Engineer: The target is the addiction module antidote protein, HigA family, from a Chitinophagaceae bacterium.

Target sequence: MNKAIGRDGHELHGGPTNPPGELVKEEMEERNLTQKEFAKMLDIEQSNLSDILNGKRRLNASFALKLEKIWGINAELWVGLQARYELANEREKLKEMHA

Starting binder: MRLLMKNVFGLLLDAMGISAYDEPDYTDEDGNFVFRAYVEEEDRPVALVGILVKDEEGRITFTIQEEENPENYVVFEFRDINELSDKIQALKAQ

The predicted pose of the binder on its target:
């Protein structure tokens, strides 16, 4: 895996990372779905959906597969976004420990 | 679509085995999103520029090219998150 290096030679890590639930929420809105309607489609509680969309609950493989079934978007995209988000957060914590 | 555009660079670079890029992303004078990454090759960084363009028909073209050698490039075209998802999956399956 190639590393991204800044002009001053230090290693760079990815740009802004959002909880993947925010992208799910944007897609839900693009499709003109309310959270109530969307929760019913996914067969999950609306409070659980709200937590995922706001980044309070991780987007797990089970939820990603539900999105794949209803929207045809590969579950790997959602799981990958969640992993990228978690790694970015952990890298930031490590930088603060060594500052 | 706004959050999708912001995430495209990272998603495609991750699928290509490049996990990070320079900050910030920005818009050029033509309204295109421009992203920058430096990848380590042997003993010095190689600069990559990602240019993301959305046309009037809604097709998104994302070009990743070498800054010093723009003839060395790859292009991804997609209209929506479904098509992007398929391209990412195909890259990871290689």
């Amino acid at each position: 895996m190639n590393k991204a290096i800044g002009r001053d030679g230090h290693e760079l890590h990815g740009g802004p990372t959002n909880p993947p639930g925010e992208l799910v929420k944007e897609e839900m809105e693009e499709r003109n779905l309310t959270q109530k309607e969307f929760a019913k489609m996914l067969d999950i509680e609306q409070s659980n959906l709200s937590d995922i969309l706001n980044g309070k609950r991780r987007l797990n493989a089970s939820f990603a597969l539900k999105l794949e079934k209803i929207w045809g978007i590969n579950a790997e995209l959602w799981v990958g976004l969640q992993a990228r988000y978690e790694l970015a957060n952990e890298r930031e914590k490590l930088k603060e420990m060594h500052a | 679509m706004r959050l999708l555009m912001k995430n495209v660079f990272g998603l495609l670079l991750d699928a290509m085995g490049i996990s990070a890029y320079d900050e910030p992303d920005y818009t050029d004078e033509d309204g295109n999103f421009v992203f920058r990454a430096y990848v380590e090759e042997e003993d010095r960084p190689v600069a990559l520029v990602g240019i993301l363009v959305k046309d009037e028909e809604g097709r998104i073209t994302f070009t990743i090219q070498e800054e010093e050698n723009p003839e060395n490039y790859v292009v991804f075209e997609f209209r929506d998150i479904n098509e992007l998802s398929d391209k990412i999956q195909a890259l990871k399956a290689q």

Analyst: All structures and outcomes here are model predictions, untested by experiment.

Engineer: The first design is N82→W, in the binder's second helix. N82 hydrogen-bonds to the backbone of target W71 and touches I73. What happens?

Analyst: It is predicted to bind worse than the start, which remains the running best. No reliable pose emerges; tryptophan may be too bulky to replace that small polar contact.

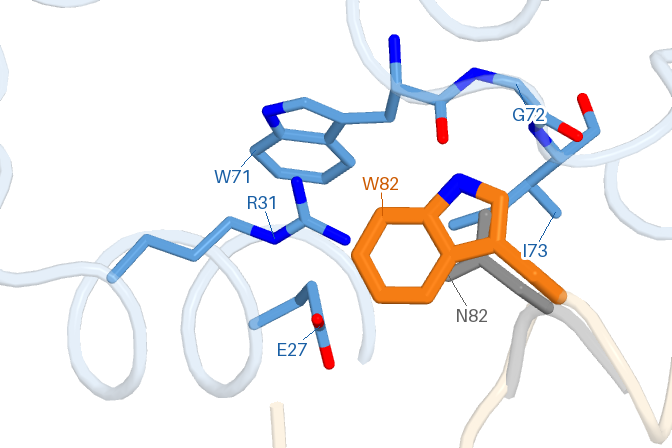
N82→W overlaid on the earlier pose near target W71, G72 and I73, with the old side chain gray, the new orange and target residues blue. The close-ups each come from a single predicted structure, whose polar contacts are dashed; a bond that most other predictions lack is treated as absent in the text.

Engineer: And S19→L/I81→G? S19, in the first strand, grazes target G14; I81, in the second helix, rests against target L23, I73, L77 and W78.

Analyst: The pair is predicted to be severely damaging, leaving the pose uncertain. Glycine removes hydrophobic contact and may loosen the helix, though S19→L could contribute.

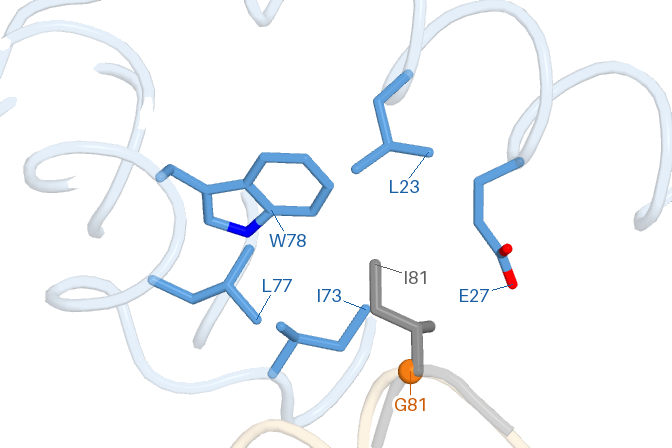
I81→G overlaid on the earlier pose near target L23, I73, L77 and W78.

Engineer: What about Y21→N, where the first strand meets target G14?

Analyst: That is expected to reduce affinity, and the binder cannot be placed reliably. The broad ring probably covers this target loop better than asparagine can.

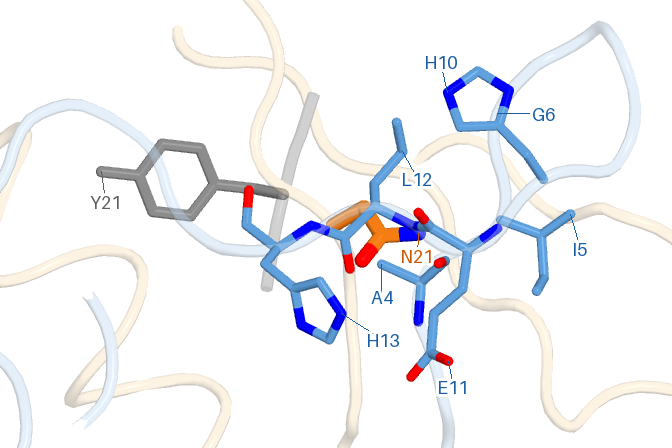
Y21→N overlaid on the earlier pose near target A4, L12 and H13.

Engineer: Next is L4→F/G10→F/E23→D/E41→F. In the first helix, L4 touches target L23 and G10 skims R84. Of the loop residues, E23 has no lasting contact and E41 grazes target N2.

Analyst: This is predicted to bind far better and becomes the running best. The pose shifts: F4 reaches target L23, L77 and W78, F10 lies against G15, P16 and R84, and binder N7 and D22 gain contact with P16. D23 and F41 have no steady partners. Added hydrophobic burial may explain it, but no mutation can be credited alone.

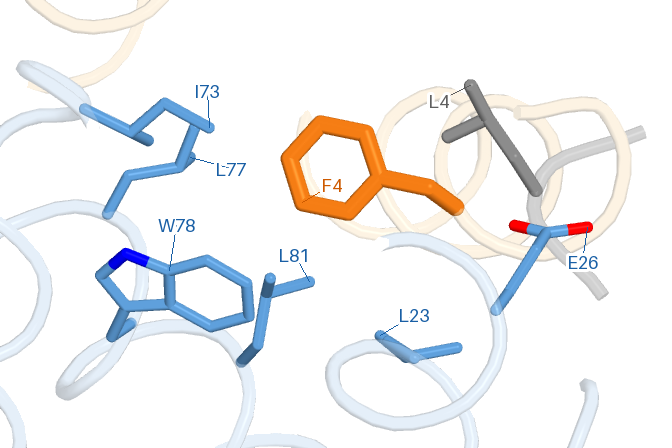
L4→F near target L23, L77 and W78.

Engineer: How does P24→E fare on that background? This loop proline has no lasting target contact.

Analyst: A large drop in affinity is expected. E24 finds no partner either, but the pose moves, and binder L3 loses target N18 and L23. Proline may hold the loop in a useful shape.

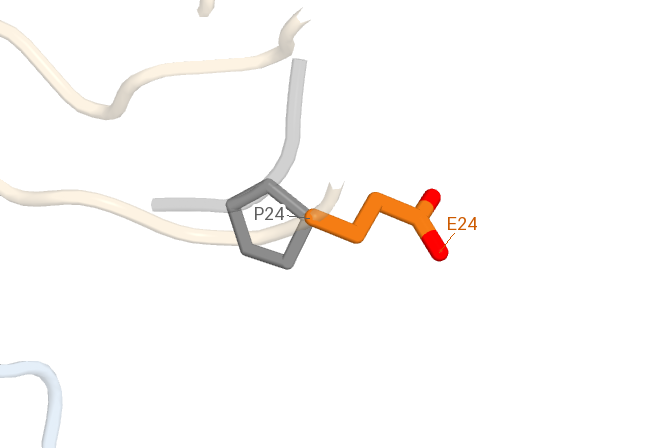
P24→E, with no target residue close enough to draw.

Engineer: Then F4→L/F62→L? F4 contacts target L23, L77 and W78, while F62, in the fourth strand, has no steady partner.

Analyst: The combination is predicted to be advantageous and is the new running best. L4 touches target L23, E27 and W78, binder V8 gains L81, and the M1 backbone bonds to E27. Leucine may seat the helix better, or L62 may act through the fold.

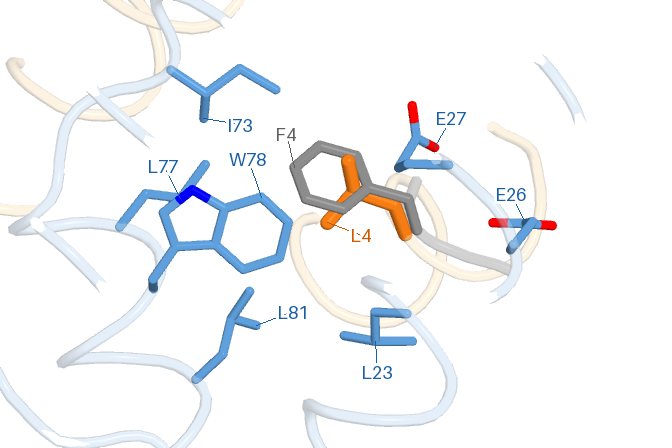
F4→L near target L23, E27 and W78.

Engineer: What of R2→K/R36→L? The R2 backbone, in the first helix, bonds to target E26; R36, in the second strand, sits near the like-charged target R7.

Analyst: Predicted binding is worse. L36 removes that apparent repulsion, but K2 only brushes target E26 and E30, and binder M1 loses its bond to E27. Weaker anchoring of the binder's N-terminus may be responsible.

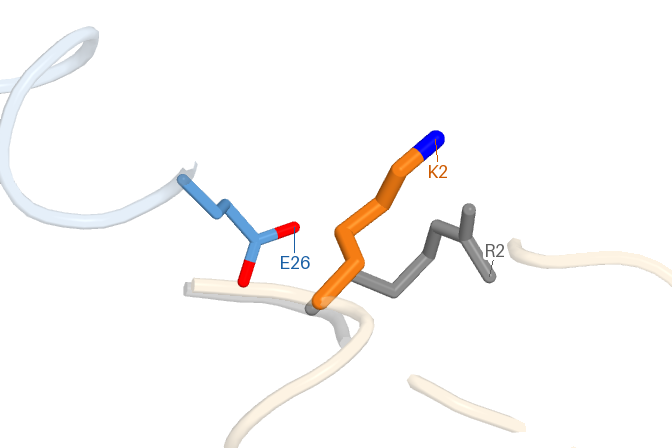
R2→K near target E26.

Engineer: Consider N7→D/V8→N in the first helix. N7 hydrogen-bonds to target N18 and touches P16 and L23; V8 contacts L77 and L81.

Analyst: These are predicted to be highly damaging. D7 forms a salt bridge with target R84 in place of the N18 bond, and N8 hardly reaches L77. The bridge probably cannot repay the lost hydrogen bonding and hydrophobic contact.

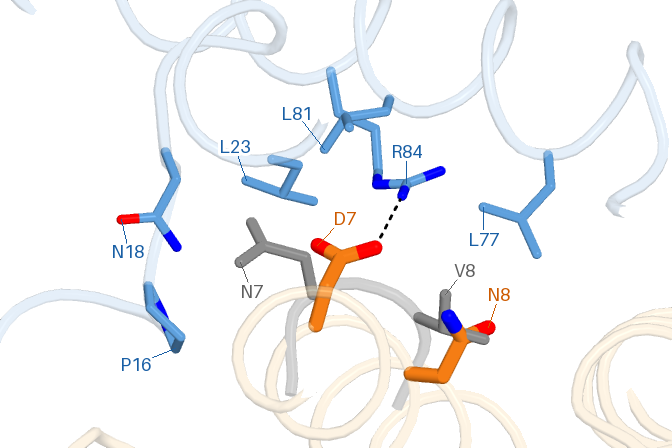
N7→D/V8→N near target N18, L77, L81 and R84.

Engineer: And V8→T alone, at that contact with target L77 and L81?

Analyst: It is predicted to be tolerated, with no real change, so V8 stays. Threonine keeps target L77, though not L81, plausibly because it shares valine's branched shape.

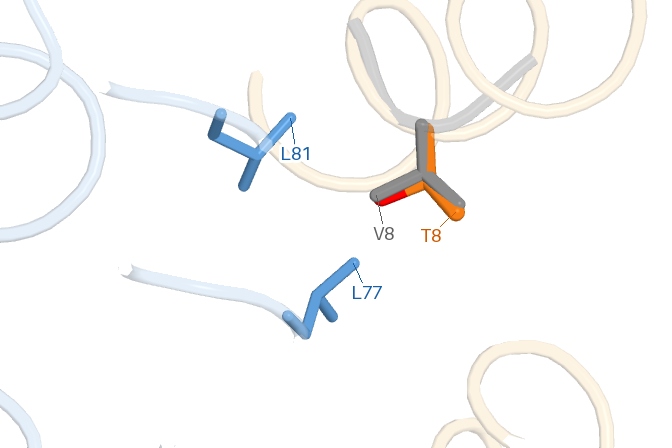
V8→T near target L77 and L81.

Engineer: Now L3→R/L11→F/D23→Q/I88→E. In the first helix, L3 touches target N18, E22 and L23, and L11 touches G80, L81 and R84. D23 lies near target D8, and I88, in the second helix, grazes L77.

Analyst: The design is predicted to bind much worse. R3 forms salt bridges with target E22 and E26, E88 pairs with R84, and Q23 skims L12. However, F11 loses target G80, and the binder's M1 and L4 backbones release E26. Disturbed helix seating may outweigh the new charge pairs.

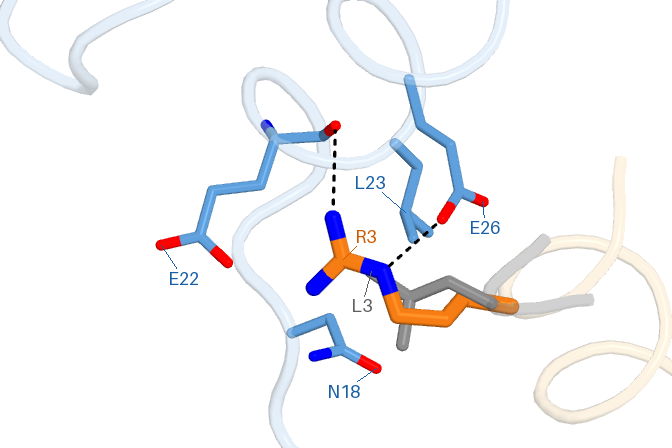
L3→R near target E22 and E26.

Engineer: What about L3→K/Y38→Q? L3 again contacts target N18, E22 and L23; Y38, in the second strand, contacts L12.

Analyst: Affinity is expected to stay about the same, and the running best stands. K3 pairs with target E22 and keeps the backbone bond to E26, while Q38 still touches L12. The salt bridge may offset leucine's lost contacts.

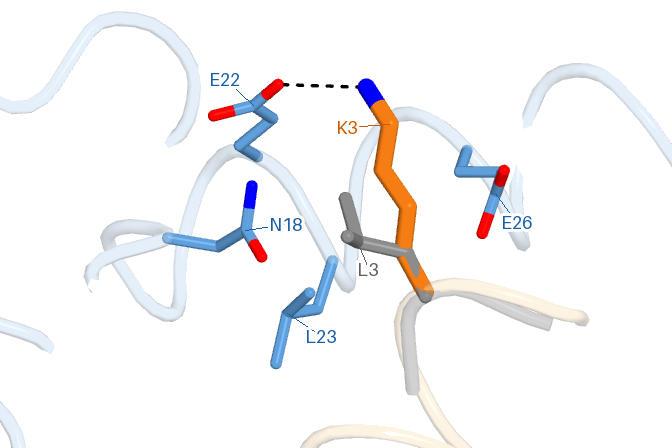
L3→K near target E22 and E26.

Engineer: And K92→A, near the binder's C-terminus, where lysine has no lasting target contact?

Analyst: This is expected to enhance affinity and becomes the running best. A92 has no steady partner either. Elsewhere, binder M1 settles against target E27 and N7 bonds to the N18 backbone, while other contacts disappear. The contacts offer no clear explanation.

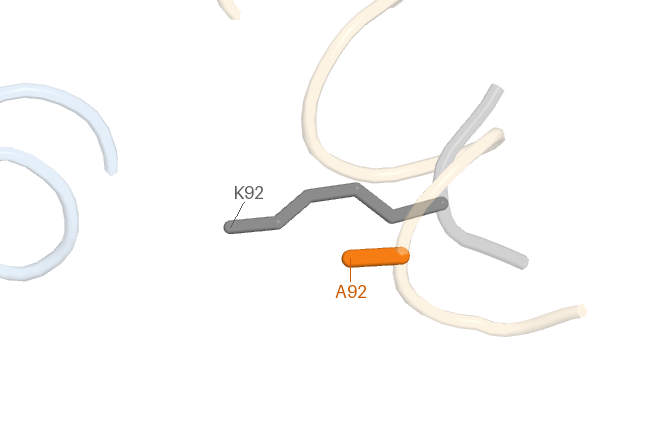
K92→A, with no target residue close enough to draw.

Engineer: Next, N7→V/N82→L. N7 hydrogen-bonds to target N18, and N82 now bonds to the backbone of G72 and N74.

Analyst: Predicted binding is far worse, with no dependable pose. Neither new side chain can hydrogen-bond, which suggests that one or both sites need a polar group.

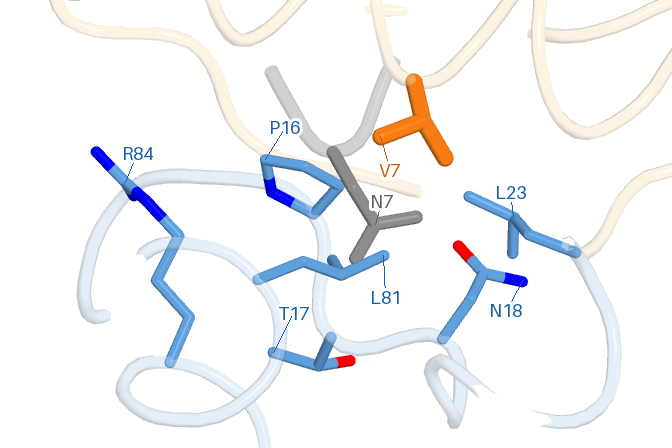
N7→V near target P16, N18 and L23.

Engineer: How about L3→N/L11→S? L3 touches target N18 and L23; L11 touches G80, L81 and R84.

Analyst: The pair is predicted to be damaging. N3 bonds to target E26, but S11 scarcely reaches L81 and R84, and binder L4 loses L23. The first helix probably gives up too much hydrophobic contact.

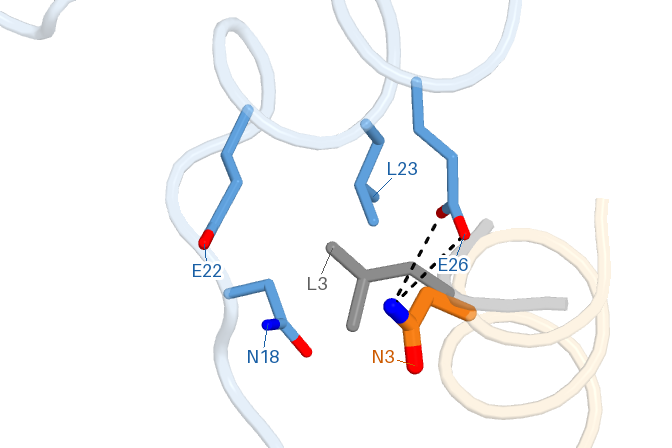
L3→N near target L23 and E26.

Engineer: Then L3→F/D14→P/Y38→F/I81→N? L3 contacts target N18 and L23, D14 in the first helix pairs with R84, Y38 touches L12, and I81 touches L77.

Analyst: Affinity is expected to fall sharply, and the pose is unresolved. Proline removes a charge and may distort the helix, while N81 brings a polar group to a hydrophobic patch. The individual effects cannot be separated.

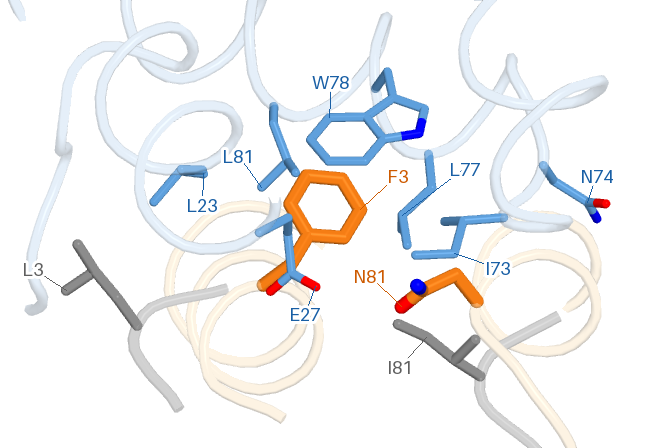
L3→F/I81→N overlaid on the earlier pose near target L23, L77 and W78.

Engineer: And M1→Q/Q89→N? The M1 backbone bonds to target E26, E27 and E30, and the residue rests against E27. Q89, in the second helix, touches target E76.

Analyst: This is predicted to bind worse. Q1 keeps target E26 and E30 but loses E27, and the shorter N89 only grazes E76. Either loss could matter.

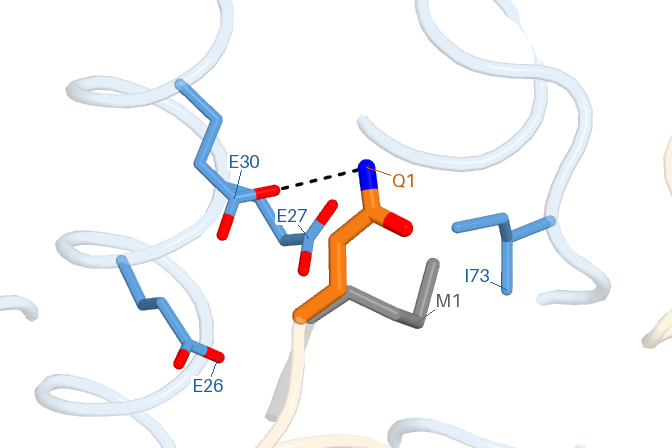
M1→Q near target E26, E27 and E30.

Engineer: What of L4→F/V8→R/E67→L/S85→D? L4 contacts target L23, E27 and W78, and V8 contacts L77 and L81. Loop residue E67 pairs with target R7; S85, in the second helix, touches L77.

Analyst: Together they are expected to reduce affinity. The pose shifts and F4 adds target I73 and L77, but R8 loses L81 and L67 loses the salt bridge. Placing charged R8 and D85 against target L77 may also be costly.

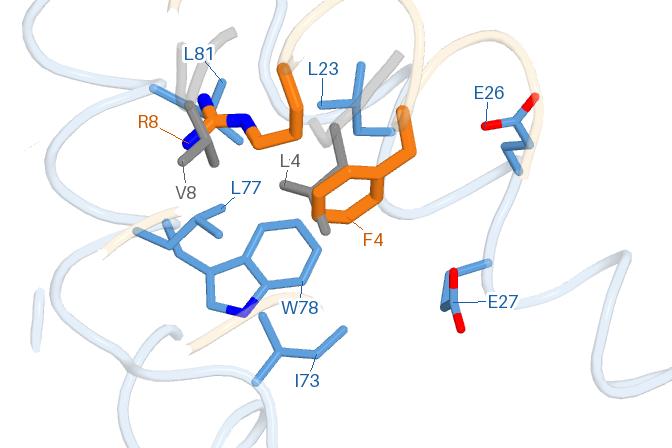
L4→F/V8→R near target L23, L77, W78 and L81.

Engineer: Which design is best overall?

Analyst: The one carrying G10→F/E23→D/E41→F/F62→L/K92→A, predicted to bind far better than the start, with a confidently modelled interface.

Final binder: MRLLMKNVFFLLLDAMGISAYDDPDYTDEDGNFVFRAYVEFEDRPVALVGILVKDEEGRITLTIQEEENPENYVVFEFRDINELSDKIQALAAQ

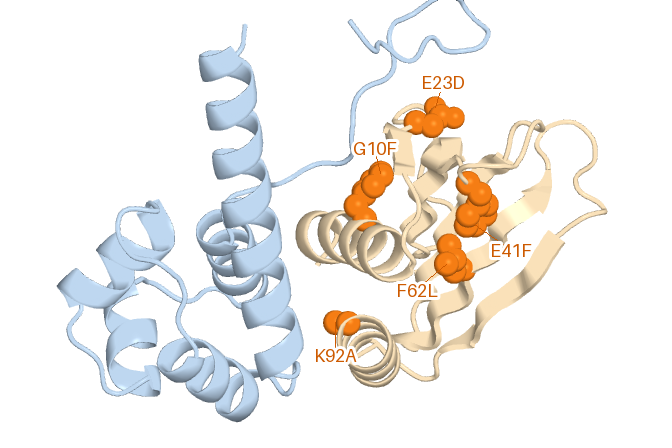
The final complex, with the target pale blue, the binder pale orange and side chains that differ from the start as orange spheres.

Engineer: So what does this target want from a binder?

Analyst: The predictions favor hydrophobic side chains at binder positions 4, 8, 11 and 81, covering target L23, L77, W78 and L81. Leucine suits 4 and 11, isoleucine suits 81, and 8 accepts valine or threonine. Binder F10 covers target G15 and P16, Y21 lies against A4, L12 and H13, and position 3 appears to accept leucine or lysine.

Around these, the predictions favor hydrogen bonds from binder N7 to target N18, from N82 to the G72 and N74 backbone, and from the N-terminal backbone to E26, E27 and E30. Acidic binder D14 and E67 pair with target R84 and R7. Much of this evidence comes from combined mutations, so individual preferences are tentative.

Away from the interface, the models favor keeping binder P24 and using alanine at 92. They disfavor shrinking Y21, putting bulky hydrophobic residues at 82, and trading hydrophobic coverage of the central patch for extra salt bridges.